# Nanobody swaps against an Actinomycetota deaminase

Target deaminase: MPFIRAWRYDVSQPVAHYSASYRAGDLLFVSGQLGLADGSLVEGVELQTAQALTNAQGVLMDHGLTLADVVKCTVFMTDIENFSTINSVYADAFGEHRPSRSAIAVKALPLGGLVEIEAIAHISSP

Starting nanobody (VHH): QVQLVESGGGLVQAGGSLRLSCAASGSISSFNSMGWYRQAPGKERELVAAITGSGLPAYADSVKGRFTISRDNAKNTVYLQMNSLKPEDTAVYYCNFRSRRSDSGYIEVDDYWGKGTPVTVSS

Modelled complex:
Amino acid sequence: MPFIRAWRYDVSQPVAHYSASYRAGDLLFVSGQLGLADGSLVEGVELQTAQALTNAQGVLMDHGLTLADVVKCTVFMTDIENFSTINSVYADAFGEHRPSRSAIAVKALPLGGLVEIEAIAHISSP
Amino acid sequence: QVQLVESGGGLVQAGGSLRLSCAASGSISSFNSMGWYRQAPGKERELVAAITGSGLPAYADSVKGRFTISRDNAKNTVYLQMNSLKPEDTAVYYCNFRSRRSDSGYIEVDDYWGKGTPVTVSS
Repeated sequence: MPFIRAWRYDVSQPVAHYSASYRAGDLLFVSGQLGLADGSLVEGVELQTAQALTNAQGVLMDHGLTLADVVKCTVFMTDIENFSTINSVYADAFGEHRPSRSAIAVKALPLGGLVEIEAIAHISSP
Repeated sequence: QVQLVESGGGLVQAGGSLRLSCAASGSISSFNSMGWYRQAPGKERELVAAITGSGLPAYADSVKGRFTISRDNAKNTVYLQMNSLKPEDTAVYYCNFRSRRSDSGYIEVDDYWGKGTPVTVSS
């Protein structure tokens, strides 16, 4: 049977062999977000970082959560020299909130992305 | 104790506008997020708009481009400007302030809810 890939930005509808988010007890796991807007990567690492965080917040919103509920981030980048730029945008988005974090350079990201951000959030009440 | 008081609801014609306000009273810690939920009859309560402590807003898809959330930190007040209102926006609107701290790996979470302000949009 052929493998068919379909992408949707509706976090309630699985696109491939993974979900946009997954709840386990009091934790919500948010799949890695690329800097996609309207199906295309925005230009450059600064805008891709902002867009990835916006997309992550969109997934969180479907569960009544925001970036303020995130307890862990993992930040993937394709060039470690972009770290200071990525970090500046990341810090602006989180403000005084300081979730635990890993940041790592990887060989490549899907669709030629420059940055990808995954998150784990804590769900405080029903 | 913290109490939230919503105001600005009412009856409005489709295409009209309303501005909701929610002010916090009592002894108050800083808040990580402030937001607006709504509940239509027979439906589950849904998050409509939120703004984080850093000032980053987020909106449900159904209101994006029509609603604007803002905050006044000095007054501990959050606002929801609702434009181009539709009959499907009819609901009781509740504000929510959330205090969440995770310093040193400890999470302390307090949710504060208003009593609700009804909004009715007639066609």

The target site combined a helical surface (Leu53, Thr54, Gln57, Met61, Leu67, Ala93) with a more polar stretch around Asp69, His122 and Ser124. The binder's CDR2 loop met the former and CDR3 the latter, while its framework residues Tyr37 and Leu47 lay against target Gly64. Numbering is sequential along each chain, not by an antibody scheme.

All structures and outcomes here were computed, so experiments might show something different.

## The CDR3 and CDR2 contacts

The first mutant was Ser102Pro + Ile107Pro + Val109Leu + Asp110Glu. Ile107 had rested on target His122 and Val109 on target Ser124, while the other two had no lasting contact. The predicted verdict against the start was strongly detrimental. No reliable pose emerged; the prolines may have restricted the CDR3 backbone unfavorably.

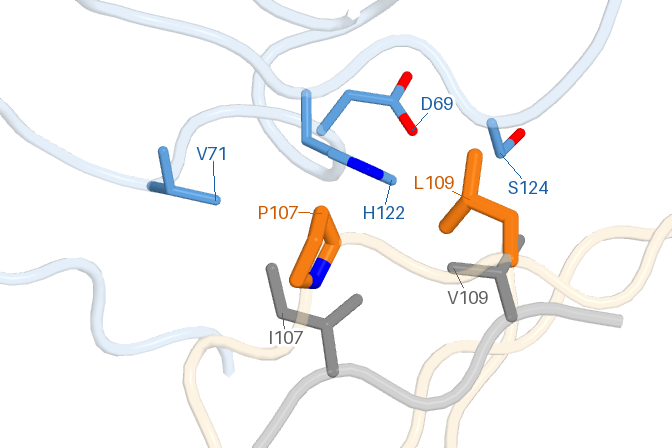
Ile107Pro + Val109Leu laid onto the starting pose near target His122 and Ser124, with old side chains gray, new ones orange and target residues blue. The close-ups each come from a single predicted structure, whose polar contacts are dashed; a bond that most other predictions lack is treated as absent in the text.

Thr52Ile + Leu56Phe + Ala58Gly changed CDR2. Thr52 and Leu56 had only grazed the target around Gln57 and Ala93, whereas Ala58 sat against target Gln57 and Met61. These swaps greatly favored predicted binding and became the running best. Ile52 packed against target Thr66, Leu67 and Ala68, and Phe56 against target Leu53, Thr54, Gln57, Leu67 and Ala93. Gly58 touched only lightly, but binder Ala50 reached target Met61. Better burial of nonpolar surface probably helped, though no swap was isolated.

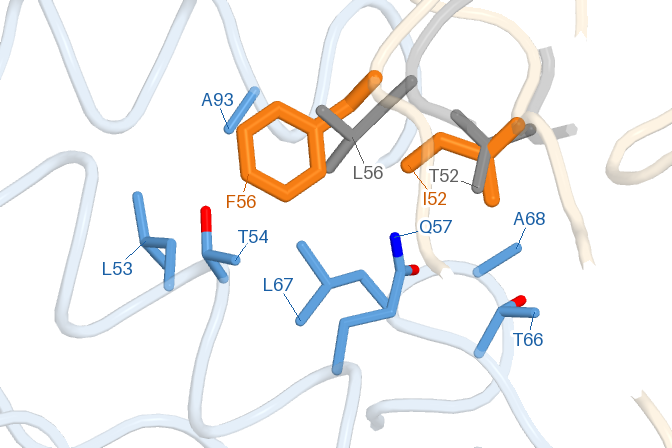
Leu56Phe + Thr52Ile among target Leu53, Gln57, Thr66, Leu67 and Ala93.

Ile52Thr + Gly55Arg + Gly58Ala + Val109Arg reversed two of those swaps and added arginines at contact-free Gly55 and at Val109, the neighbor of target Ser124. Modelled binding suffered badly. The pose shifted, with Arg55 and Arg109 forming salt bridges to target Asp92 and Asp69, but binder Tyr37 and Ser54 lost their hydrogen bonds to the target backbone. The new charge pairs apparently could not replace those bonds and the Ile52 packing.

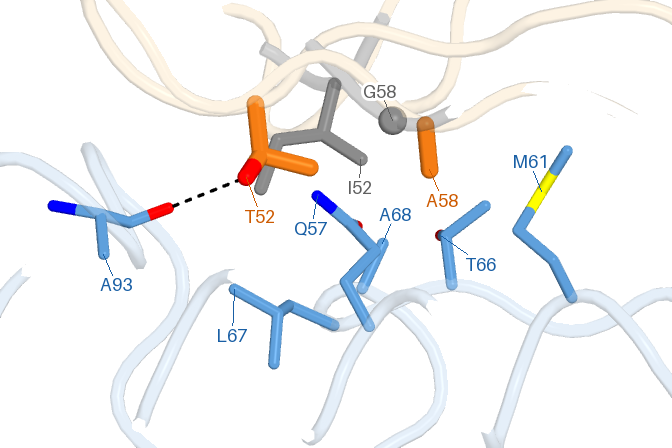
Ile52Thr + Gly58Ala near target Gln57, Met61, Thr66 and Ala93.

Ile52Val + Phe56Ser + Tyr59Phe + Arg98Tyr altered the CDR2 packing pair, a light touch of Tyr59 on target Met61, and the bonds from Arg98 to target Gly64 and Asp69. It was predicted to reduce affinity sharply relative to the running best. The complex could not be placed with confidence, plausibly because nonpolar bulk and a salt bridge were removed together.

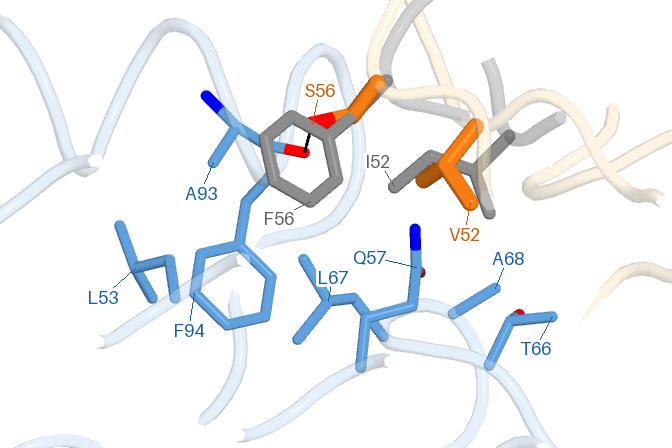
Ile52Val + Phe56Ser with target Leu53, Gln57, Leu67 and Ala93.

In Phe56Leu + Pro57Leu + Ile107Asn, the old Phe56 had covered the helical surface, the Pro57 backbone had bonded to target Gln57, and Ile107 had met target His122. The computed verdict was heavily unfavorable. Leu56 packed only against target Gln57, and Leu57 and Asn107 made no steady contact. Binder Asn32 and Ser33 gained contacts, seemingly too little to offset the lost packing.

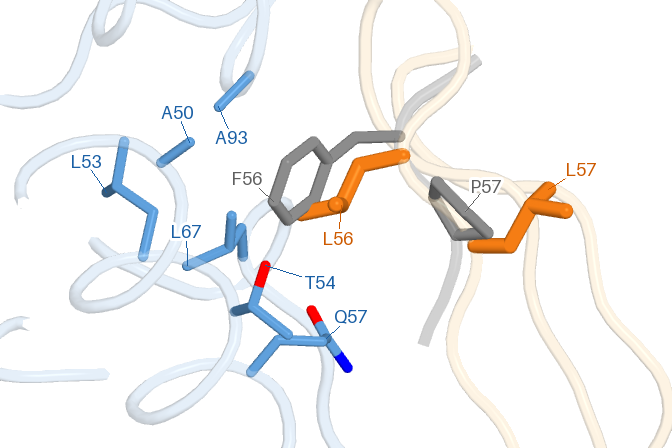
Phe56Leu + Pro57Leu beside target Leu53, Thr54, Gln57 and Leu67.

## Around target Asp69, His122 and Ser124

Ser33Gly + Arg98Ser + Arg100Val + Val109Ala replaced both arginines paired with target Asp69, of which Arg100 also bonded to target Ala68 and His122. Ser33 had brushed target Thr66 and Ala68, and Val109 had leaned on target Ser124. The swaps strongly disfavored predicted binding. No trustworthy pose was found, as might follow from leaving the aspartate without a positive partner.

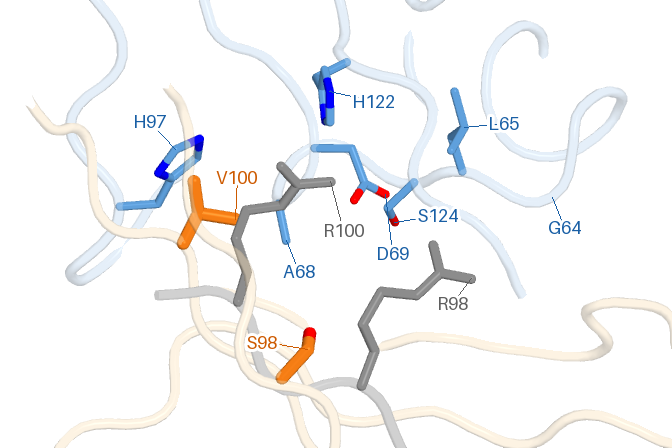
Arg100Val + Arg98Ser around target Gly64, Asp69 and His122.

Of the residues replaced in Gly53Ser + Ser104Gly + Val109Thr + Asp110Ser, only Val109 had a steady target contact, with Ser124. Predicted binding improved, and all four swaps were carried forward. Thr109, shaped like valine but bearing a hydroxyl, kept that packing, and the others stayed out of contact. The contacts did not explain the gain.

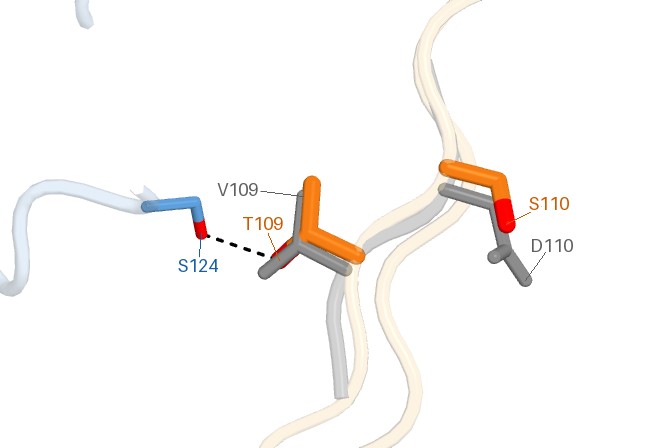
Val109Thr + Asp110Ser next to target Ser124.

Asn32Gly + Ser33Thr + Ile107Lys changed two CDR1 residues that skimmed target Ala68 and Thr66, plus the isoleucine on target His122. Compared with the running best, it was expected to lower affinity. Gly32 and Lys107 found no lasting partner, binder Tyr37 lost its bond to target Gly64, and CDR2 packing rearranged. A flexible, charged lysine may suit the histidine ring less well than isoleucine.

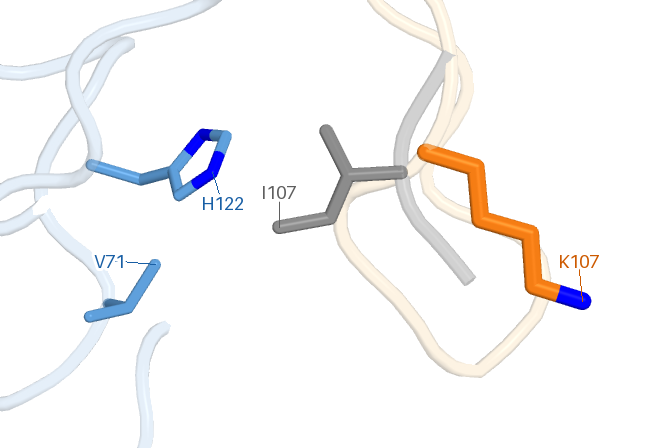
Ile107Lys near target Val71 and His122.

## CDR2 on the helical surface

Ser33Thr + Ile52Leu + Ser54Ala + Gly58His came next. Ile52 had packed against target Thr66 and Ala68, and Ser54 had bonded to the backbone of target Ala93; Ser33 and Gly58 touched only faintly. The prediction was a severe loss, with no dependable pose. Alanine lacks serine's hydroxyl, and histidine may have crowded the target helix at Gln57 and Met61.

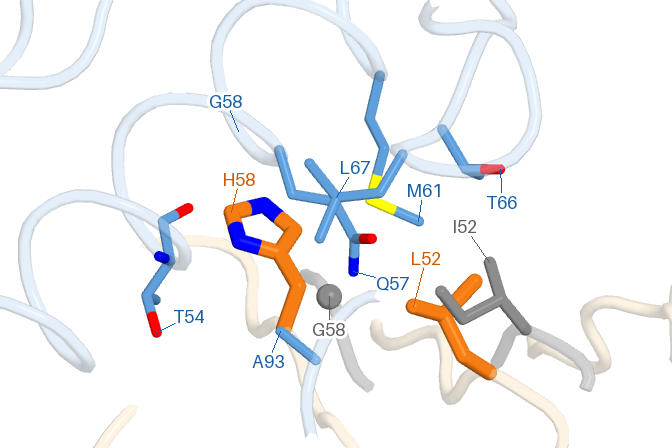
Ile52Leu + Gly58His with target Gln57, Met61, Thr66 and Leu67.

Phe56Leu + Tyr59Ser + Arg100Pro + Ile107Thr replaced the ring on the helical surface, a glancing contact with target Met61, and CDR3 partners of target Asp69 and His122. The combination weighed heavily against modelled binding. In a shifted pose, Leu56 held only target Gln57 and Leu67, Pro100 and Thr107 were disengaged, and binder Arg98 lost its salt bridge. Both halves of the interface appeared to have been weakened.

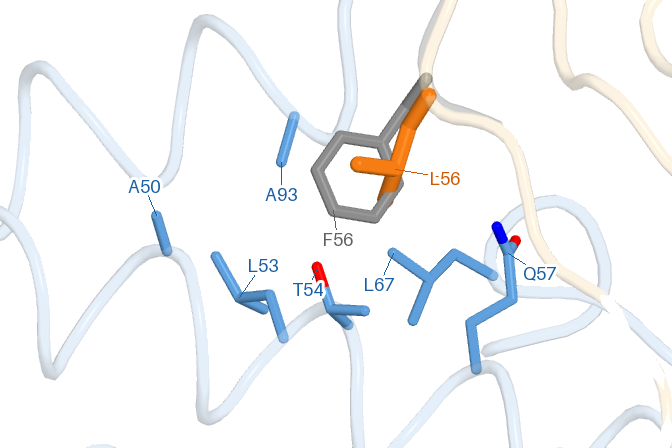
Phe56Leu facing target Leu53, Gln57, Leu67 and Ala93.

Phe56Tyr + Pro57Ile + Gly58Ser changed consecutive residues that all met target Gln57, through packing, a backbone bond and a light touch, respectively. Predicted binding fell steeply. Tyr56 and Ser58 hydrogen-bonded to target Thr54 and Gln57, but Ile57 lost contact, binder Ala50 left target Met61, and binder Arg98 released target Gly64. Hydroxyls must shed water to bond at an interface, so the new bonds may have brought little net benefit.

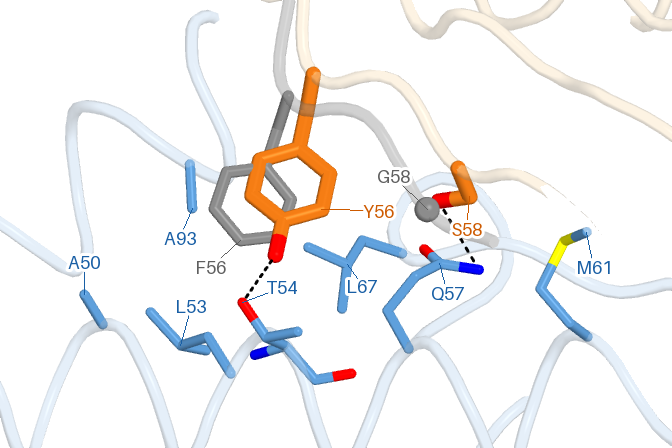
Phe56Tyr + Gly58Ser beside target Thr54, Gln57 and Met61.

## The Asp69 region and its flanks

In Ser54Arg + Tyr59Arg + Arg98Tyr + Thr109Ser, Ser54 had bonded to target Ala93, Tyr59 had brushed target Met61, Arg98 had held target Gly64 and Asp69, and Thr109 had met target Ser124. The computed verdict was very detrimental. No convincing pose resulted. Tyrosine cannot form the salt bridge, and arginine may have been too long for the serine's place.

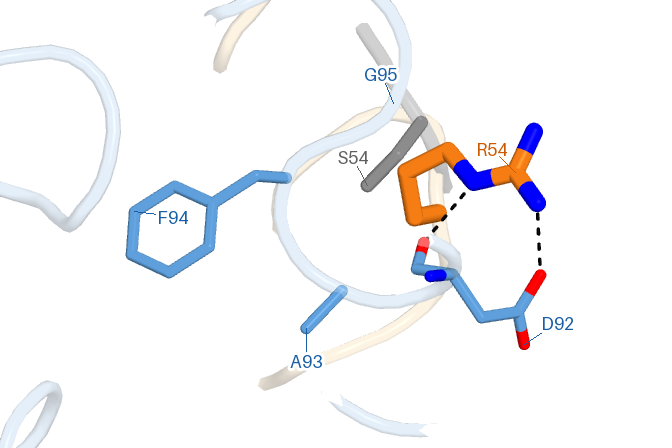
Ser54Arg near target Asp92, Ala93, Phe94 and Gly95.

Phe56Tyr + Gly58Asn + Arg100Phe altered two neighbors of target Gln57 and the arginine linking target Asp69 and His122. These swaps greatly disfavored predicted binding. The pose was uncertain, but an uncharged ring would be a poor partner for aspartate, and the polar CDR2 swaps may have added to the cost.

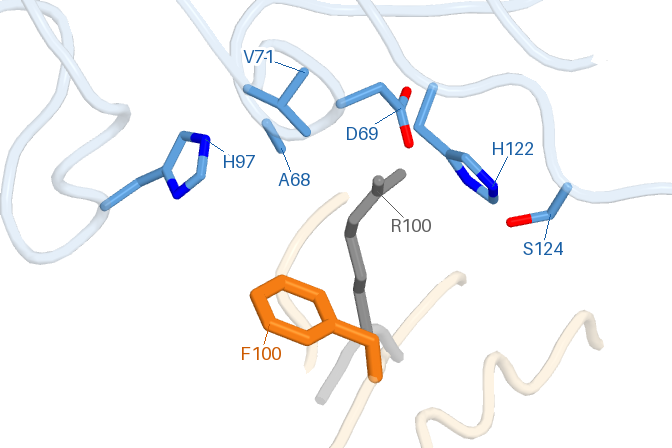
Arg100Phe laid onto the earlier design's pose near target Asp69, His122 and Ser124.

Pro57Gln + Gly58Asn + Arg98Tyr replaced the proline bonded to target Gln57, the glycine close to target Met61, and the arginine spanning target Gly64 and Asp69. Modelled binding suffered greatly. As in every mutant lacking binder Arg98, no pose was reliable, which suggested an anchoring role, although that residue was never swapped alone.

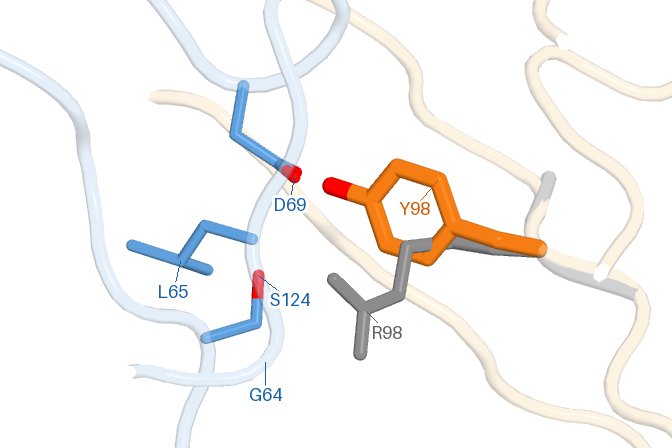
Arg98Tyr laid onto the earlier design's pose near target Gly64, Leu65 and Asp69.

In Ile52Thr + Tyr59Arg + Arg100Pro + Ile107Met, the old CDR2 residues had touched target Thr66, Ala68 and, faintly, Met61, and the CDR3 pair had covered target Asp69 and His122. Affinity was predicted to drop far below that of the running best. Met107 reached target Asp69, Val71 and His97, but Thr52 and Arg59 only skimmed the surface and Pro100 had no steady contact. Methionine's packing probably could not repay the lost isoleucine contacts and salt bridge.

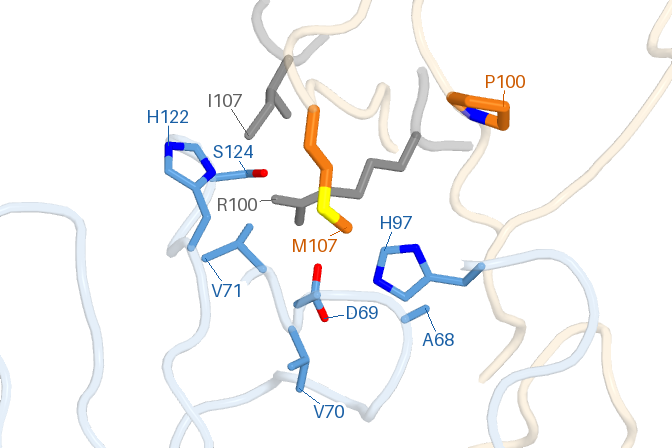
Ile107Met + Arg100Pro among target Asp69, Val71, His97 and His122.

Asn32Ser + Ser99Arg + Arg100Lys + Tyr106Asp also changed the arginine on target Asp69 and His122. Asn32 had grazed target Ala68, while Ser99 and Tyr106 had no lasting contact. The predicted verdict was beneficial, and this mutant became the running best. Lys100 kept the salt bridge and hydrogen-bonded to target His122 and Ser124, while the other positions gained no contacts. Position 100 thus seemed to need positive charge more than arginine itself, though any of the swaps could have contributed.

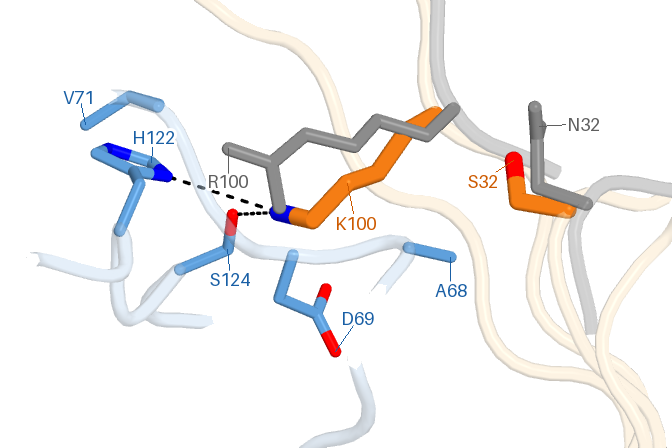
Arg100Lys + Asn32Ser near target Ala68, Asp69, His122 and Ser124.

## The whole interface

The overall best design: QVQLVESGGGLVQAGGSLRLSCAASGSISSFSSMGWYRQAPGKERELVAAIISSGFPGYADSVKGRFTISRDNAKNTVYLQMNSLKPEDTAVYYCNFRRKRSDGGDIETSDYWGKGTPVTVSS

It carried Asn32Ser + Thr52Ile + Gly53Ser + Leu56Phe + Ala58Gly + Ser99Arg + Arg100Lys + Ser104Gly + Tyr106Asp + Val109Thr + Asp110Ser. Its interface was modelled with confidence, and it was predicted to bind far better than the start.

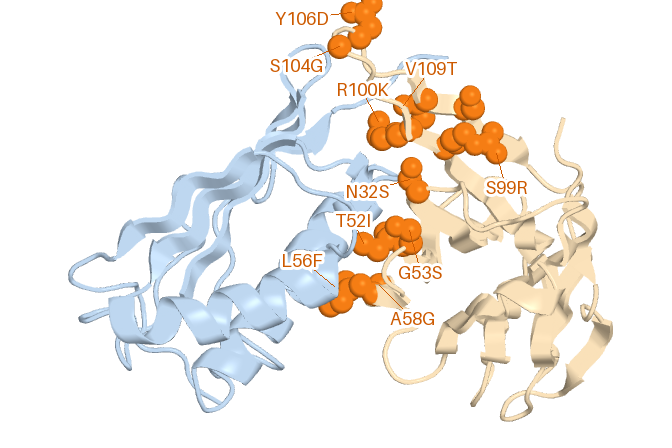
The final complex, with the target pale blue, the binder pale orange and side chains that differ from the start as orange spheres.

On the helical surface, the predictions favored nonpolar binder side chains: Phe56 over target Leu53, Leu67 and Ala93, Ile52 against target Thr66 and Ala68, and Leu47 and Ala50 on target Met61. Alongside these, they favored a minimal residue at binder position 58, with Ser54 and the Pro57 backbone supplying hydrogen bonds. In CDR3, they favored positive charges at 98 and 100 for target Asp69, isoleucine at 107 for target His122, and a small branched residue such as threonine at 109 for target Ser124.

The predictions went against mutants that shrank or hydroxylated binder Phe56, replaced Ile52 or Ile107, enlarged Gly58, or removed the charge at 98 or 100, even when new polar bonds appeared. Because swaps always came in groups, these preferences remained inferences from recurring patterns.